User: The target is an alphaproteobacterial protein with an alkaline proteinase inhibitor/Omp19 domain. How does this 63-residue minibinder sit on it?

Target: MTDARAKLAAMLAGALVLTACTPPSAASELQGQALPVDQVAGYWALSEAGGDARCQLSLANLIIDGVRPVLAERCTIPAIAAAKSWRATTSGFELLGGDGAVVMTFRRTGVDAFEEASGRYRLSRAPIS

Starting binder: MSEEERKRLEREARSIAERGIEAGMPPVAKYYIREKILARGHSDSDFKRIYYKVIREYYEERQ

Modelled complex:
């Protein structure tokens, strides 16, 4: 008696294949694209919300050794020491360590503004001195 | 350092410096060139000699 119920459940699970029937299209391929690199790259001032910690970040718009490098200067945020490169995402960018692990995640909050995912840090454009 | 190593580093430094200047980020390129030269066991004075030669030649060629 119980075997018949298990067989019916397996057949119903097989019907879920129908949920994958949406064909890919050119319009679908445009969704979820990473931000244009030139909108993220450049010189940024990173500051702590409600605190005094900060960094000057350079997000390079050039590829060296397969990655876009990050340079941190005058940095009092310990986690930034692990950041070696960056990549654009659909909603912002990520700082990556030497092993490729995500060190910090940012989302775009304006034309020249990003915020760290938990709200601890904000970026604004910095002039090149 | 050997002549062959110096020429190799100059070519690498030139490529990075050109890309950095064209991206509007010369200081990032300079930093990365220094780190690559030091990582190969050379001195900071080796870096300076190579880098400033490369930068001088880059701008001389564009006159």
């Amino acid at each position: 008696m119980t075997d018949a119920r298990a067989k019916l459940a397996a057949m119903l699970a097989g019907a879920l294949v129908l949920t994958a029937c949406t064909p890919p299209s050119a319009a679908s391929e445009l969704q979820g694209q990473a931000l244009p690199v030139d909108q993220v790259a450049g010189y940024w001032a990173l500051s702590e919300a409600g605190g005094d910690a900060r960094c000057q970040l350079s997000l390079a718009n050039l590829i060296i050794d397969g990655v876009r490098p990050v340079l941190a200067e005058r940095c009092t945020i310990p986690a930034i020491a692990a950041a070696k490169s960056w990549r654009a995402t659909t909603s912002g960018f990520e700082l990556l360590g030497g092993d490729g692990a995500v060190v910090m995640t940012f989302r775009r909050t304006g034309v020249d503004a990003f915020e760290e995912a938990s709200g601890r840090y904000r970026l604004s454009r910095a002039p090149i001195s | 350092m050997s002549e062959e190593e110096r020429k190799r580093l100059e070519r690498e430094a030139r490529s990075i410096a050109e890309r950095g200047i064209e991206a509007g980020m010369p200081p990032v390129a300079k930093y990365y060139i220094r780190e690559k030269i030091l990582a190969r066991g050379h001195s900071d004075s080796d870096f300076k000699r190579i880098y400033y030669k490369v930068i001088r030649e880059y701008y001389e060629e564009r006159q």

Model: All structures and binding outcomes here are computed, not measured. On the binder's first helix, Ile16 rests against target Ile64, while Arg19 touches target Leu62 and hydrogen-bonds to the Ile63 backbone. Met25, in the following loop, lies across target Gly42, Tyr43, Ser58, Leu59 and Ala60. On the second helix, Val28 and Tyr31 meet target Leu71. Binder Tyr32 contacts target Ile64 and Pro69 and hydrogen-bonds to Asp65, which also forms a salt bridge with binder Lys36.

User: With that design as the current lead, is the p.Ile16Lys candidate a better binder?

Model: No, it is predicted to be far poorer. Isoleucine makes a hydrophobic contact with target Ile64, whereas the lysine candidate cannot be placed reliably. A charge probably suits this nonpolar spot badly.

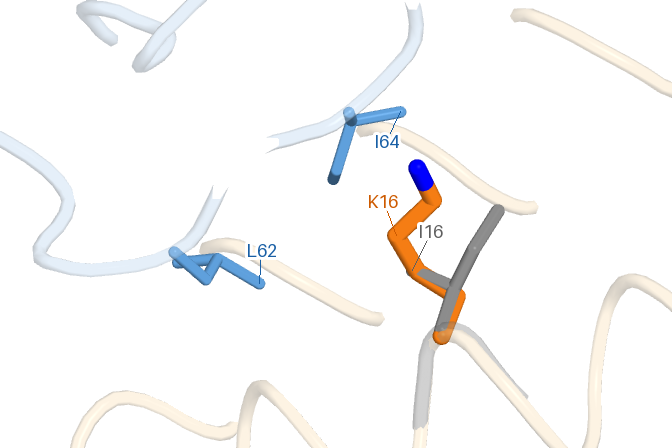
The p.Ile16Lys candidate is overlaid on the starting pose, with the old side chain gray, the new one orange, and target Leu62 and Ile64 blue. The close-ups each come from a single predicted structure, whose polar contacts are dashed; the text follows the consensus of the predictions, so the two can differ.

User: Does p.Arg19Lys improve binding, or is it a liability?

Model: Neither; it is modelled as neutral. Lysine, also long and positive, keeps both the contact with target Leu62 and the hydrogen bond to the Ile63 backbone. Arginine stays.

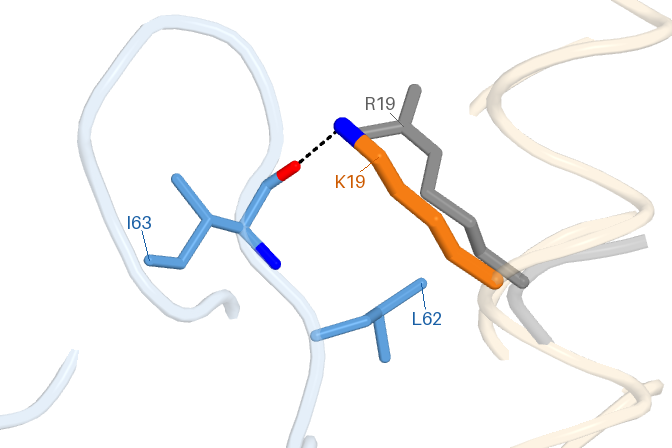
Substitution p.Arg19Lys is shown beside target Leu62 and Ile63.

User: Does p.Val28Leu give the target a stronger partner?

Model: No, a far weaker one is predicted. Valine sits against target Leu71, but leucine yields no dependable bound arrangement. Both are hydrophobic, so size or shape is the likely problem.

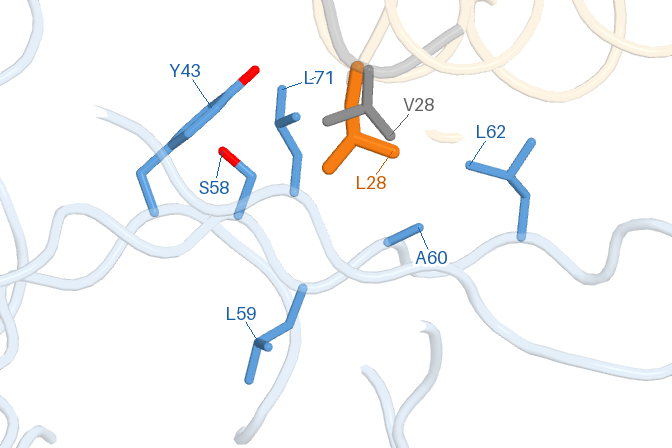
Substitution p.Val28Leu appears with target Tyr43, Ser58, Leu59, Ala60, Leu62 and Leu71.

User: What would you expect p.Val28Ile to do to binding?

Model: I would expect it to weaken binding. Valine's contact with target Leu71 gives way to an uncertain pose. Isoleucine keeps valine's branching near the backbone, which suggests that even one extra carbon is hard to fit.

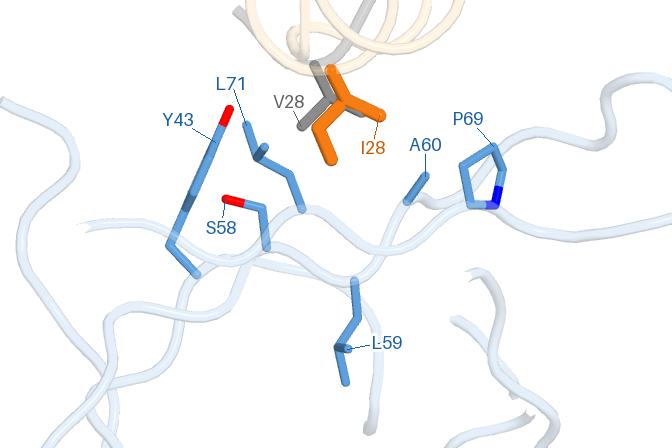
Substitution p.Val28Ile is drawn with target Tyr43, Ser58, Leu59, Ala60, Pro69 and Leu71.

User: Does p.Ala23Gln improve or worsen binding?

Model: It worsens predicted binding. Alanine, on the first helix, only grazes target Asn61, and with glutamine the binder has no convincing placement. The contacts leave the cause unclear.

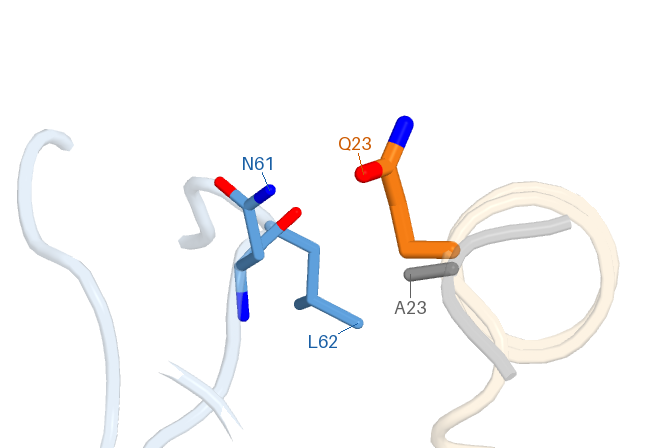
Substitution p.Ala23Gln is shown near target Asn61 and Leu62.

User: Is the p.Glu35Asp candidate a better binder than the current lead?

Model: Yes, it is predicted to be better, and it becomes the current lead. Glutamate on the second helix has no stable target partner, while aspartate forms a salt bridge with target Lys84. The shorter side chain may position the same charge more suitably. Elsewhere, binder Ala23 gains contact with target Leu62 as binder Arg19 loses it, and binder Val28 reaches target Ala60 and Pro69.

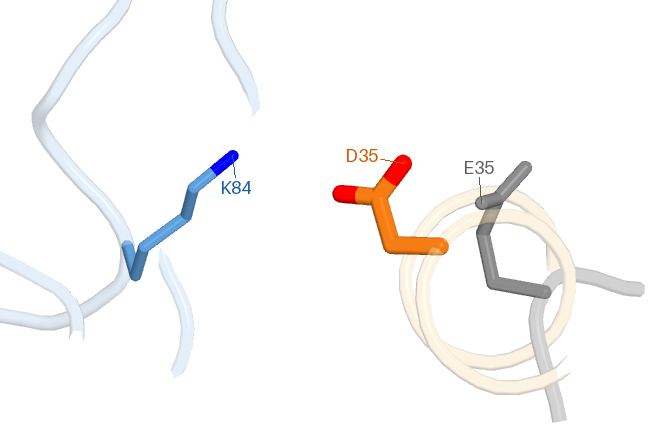
Substitution p.Glu35Asp appears beside target Lys84.

User: Is p.Gly20Leu an improvement or a liability?

Model: It improves computed binding and is carried forward. Glycine on the first helix scarcely reaches target Leu62; leucine nestles against both Leu62 and Ile64. It plausibly buries more hydrophobic surface and may also steady the helix. Binder Tyr32 adds a hydrogen bond to the target's Ile64 backbone, while binder Val28 lets go of target Ala60 and Pro69.

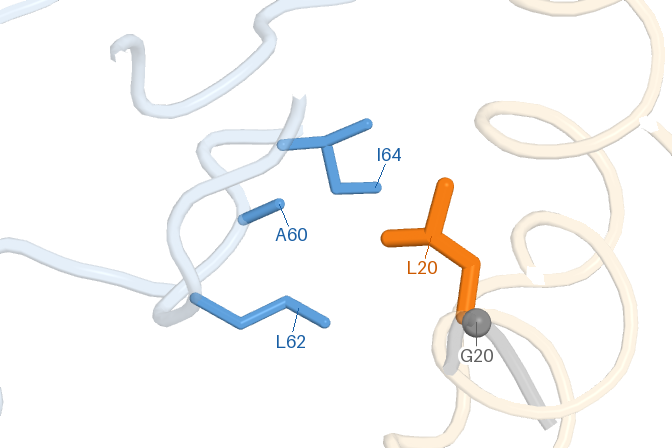
Substitution p.Gly20Leu is drawn with target Ala60, Leu62 and Ile64.

User: Does p.Pro27Arg make a stronger partner for the target?

Model: Yes, a stronger one is predicted, so it joins Asp35 and Leu20 in the current lead. Proline, early in the second helix, only brushes target Tyr43, Leu71 and Glu73. Arginine lies along Glu73 and forms a salt bridge with it, a pairing of opposite charges that probably explains the gain.

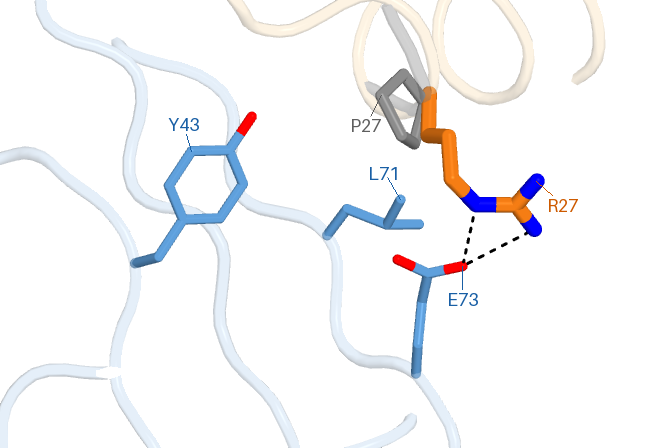
Substitution p.Pro27Arg is shown with target Tyr43, Leu71 and Glu73.

User: What should p.Met25Phe do to binding strength, if anything?

Model: Probably nothing, according to the prediction. The ring covers most of methionine's patch, though it misses target Ser58, and binder Val28 loses target Leu71. Another large hydrophobic side chain seems acceptable in this loop, but methionine stays.

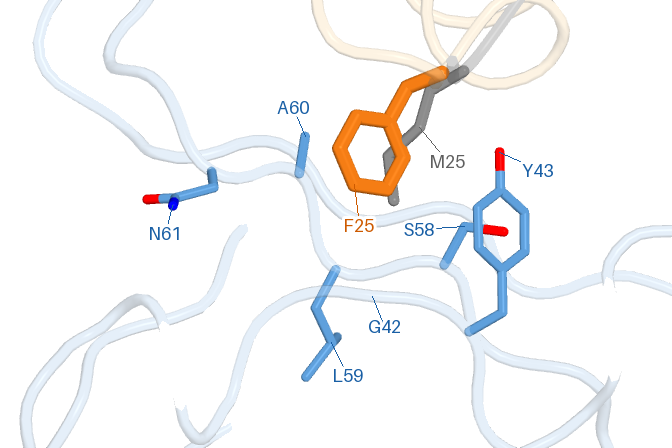
Substitution p.Met25Phe appears with target Gly42, Tyr43, Ser58, Leu59, Ala60 and Asn61.

User: Can you tell me whether p.Tyr32Phe improves or worsens binding to the target?

Model: Neither; it looks neutral in the model, and tyrosine is kept. Without the hydroxyl, the hydrogen bonds to target Asp65 and the Ile64 backbone disappear, but the ring touches target Ile64, Asp65, Val67 and Pro69. Either those bonds add little or the broader packing compensates.

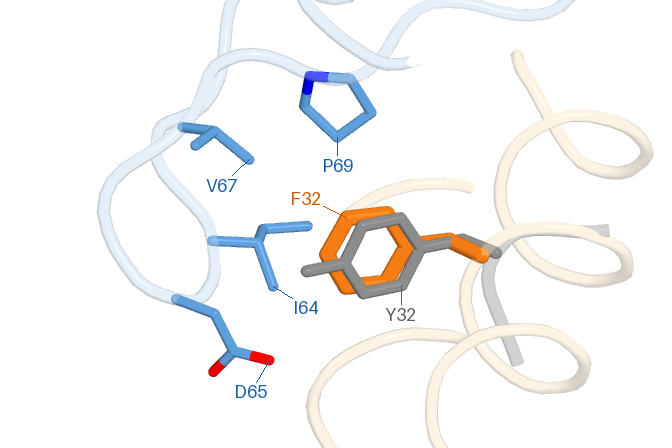
Substitution p.Tyr32Phe is drawn with target Ile64, Asp65, Val67 and Pro69.

User: Made on the current lead, does p.Val28Ile give a better binder?

Model: No, a far poorer one is predicted. Isoleucine contacts target Ser58 and Ala60 instead of Leu71, and binder Met25 loses target Ser58. The added bulk may disturb the fit of the neighbouring loop.

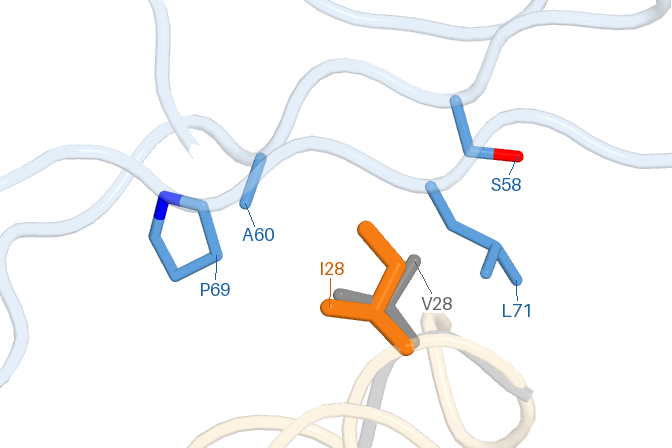
Substitution p.Val28Ile is shown with target Ser58, Ala60, Pro69 and Leu71.

User: Does p.Met25Val help binding, or is it a liability?

Model: It is modelled as a large liability. Of methionine's broad patch, valine retains only target Tyr43, and binder Val28 loses target Leu71. The phenylalanine candidate loses that Leu71 contact too without a penalty, so valine's short reach is the likelier cause.

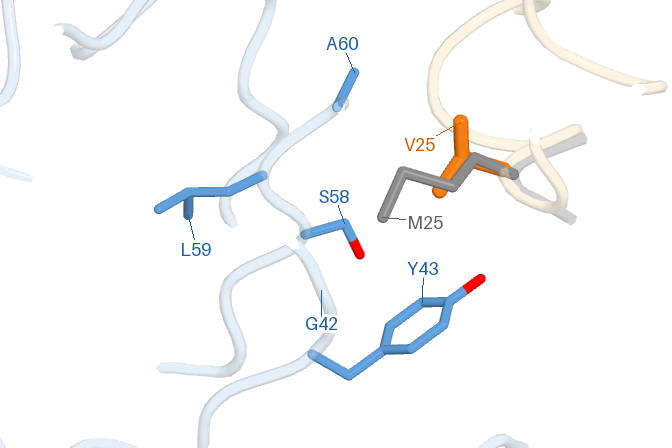
Substitution p.Met25Val appears with target Gly42, Tyr43, Ser58, Leu59 and Ala60.

User: Would the target find a stronger partner in the p.Val28Tyr candidate?

Model: No, a much weaker one is expected. Where valine fits against target Leu71, the bulky ring leaves no trustworthy pose. As with leucine and isoleucine, limited room is a reasonable explanation.

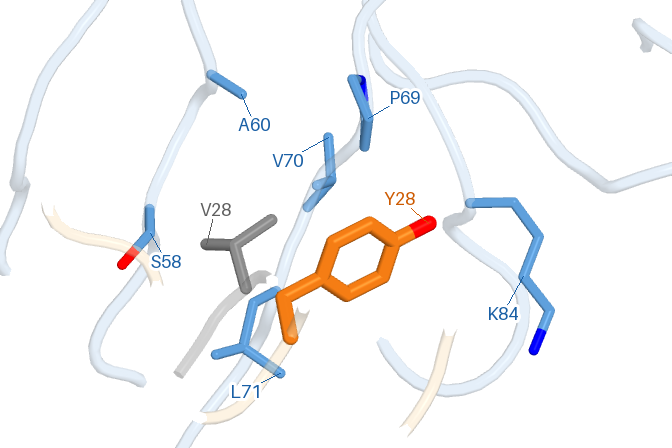
Substitution p.Val28Tyr is drawn with target Ser58, Ala60, Pro69, Val70, Leu71 and Lys84.

User: What effect on binding do you expect from p.Ile16Met?

Model: It is predicted to weaken it greatly. Methionine still touches target Ile64, although binder Met25 loses target Ser58. Those contacts hardly account for so large a drop; isoleucine's branched, less flexible shape may matter.

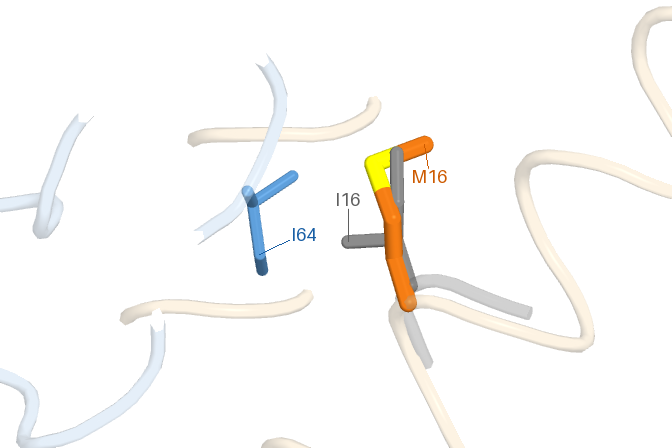
Substitution p.Ile16Met is shown beside target Ile64.

User: Does p.Leu20Glu improve or worsen binding?

Model: It sharply worsens computed binding. Leucine covers target Leu62 and Ile64, while the glutamate candidate has no reliable placement. Stripping water from a carboxylate against that hydrophobic surface is probably costly.

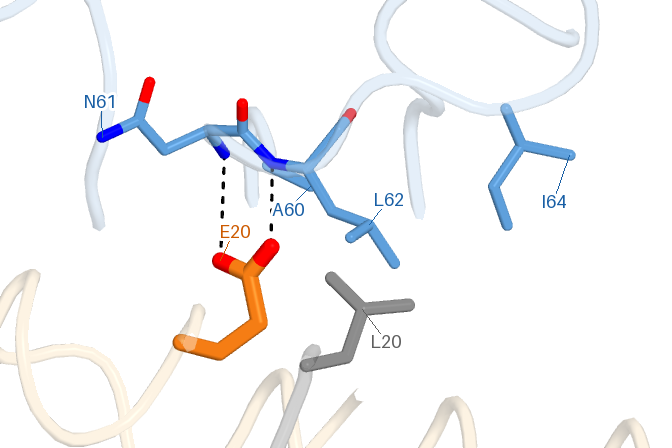
Substitution p.Leu20Glu appears with target Ala60, Asn61, Leu62 and Ile64.

User: Is the p.Tyr31Ser candidate a better binder than the current lead?

Model: No, they are predicted to be on par, so tyrosine stays. Serine still touches target Leu71, although binder Val28 no longer does. The aromatic ring appears dispensable here.

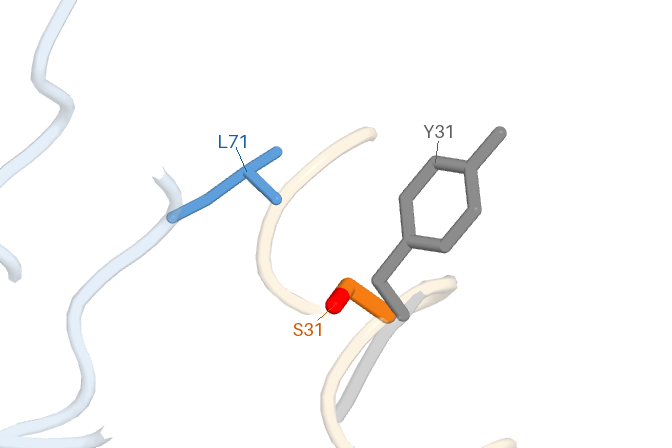
Substitution p.Tyr31Ser is drawn beside target Leu71.

User: Which design comes out best overall?

Model: The one combining p.Glu35Asp, p.Gly20Leu and p.Pro27Arg. It is predicted to bind far better than the start, with a confidently modelled interface that also includes a backbone hydrogen bond from binder Gly24 to target Tyr43.

Its sequence is: MSEEERKRLEREARSIAERLIEAGMPRVAKYYIRDKILARGHSDSDFKRIYYKVIREYYEERQ

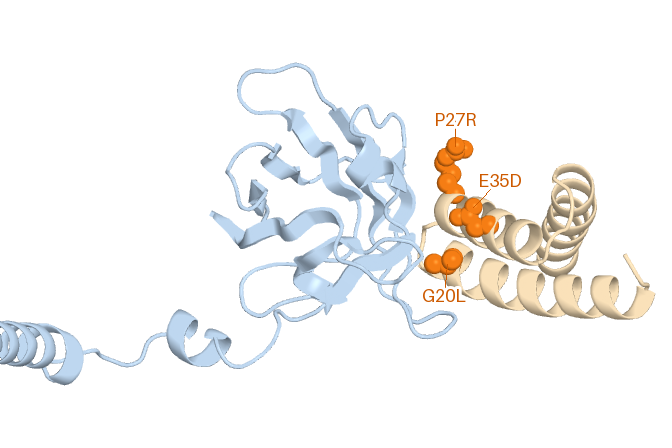
The final complex shows the target in pale blue and the binder in pale orange, with side chains that differ from the start as orange spheres.

User: What does this target want from a binder?

Model: The predictions favor a closely fitted hydrophobic centre. Binder Ile16 and Leu20 cover the target's Leu62 and Ile64 loop, and a large nonpolar residue at 25, methionine or phenylalanine, spans the patch around target Tyr43 and Ala60. Compact valine suits binder position 28, and either tyrosine or phenylalanine suits 32.

Around that centre they favor complementary charges: binder Arg27 for target Glu73, and binder Asp35 for target Lys84. Binder Lys36 pairs with target Asp65, though no candidate tests its contribution. The binder tolerates lysine at 19 and serine at 31.

They argue against lysine or methionine at binder position 16, glutamate at 20, glutamine at 23, a short side chain such as valine at 25, and enlarging Val28.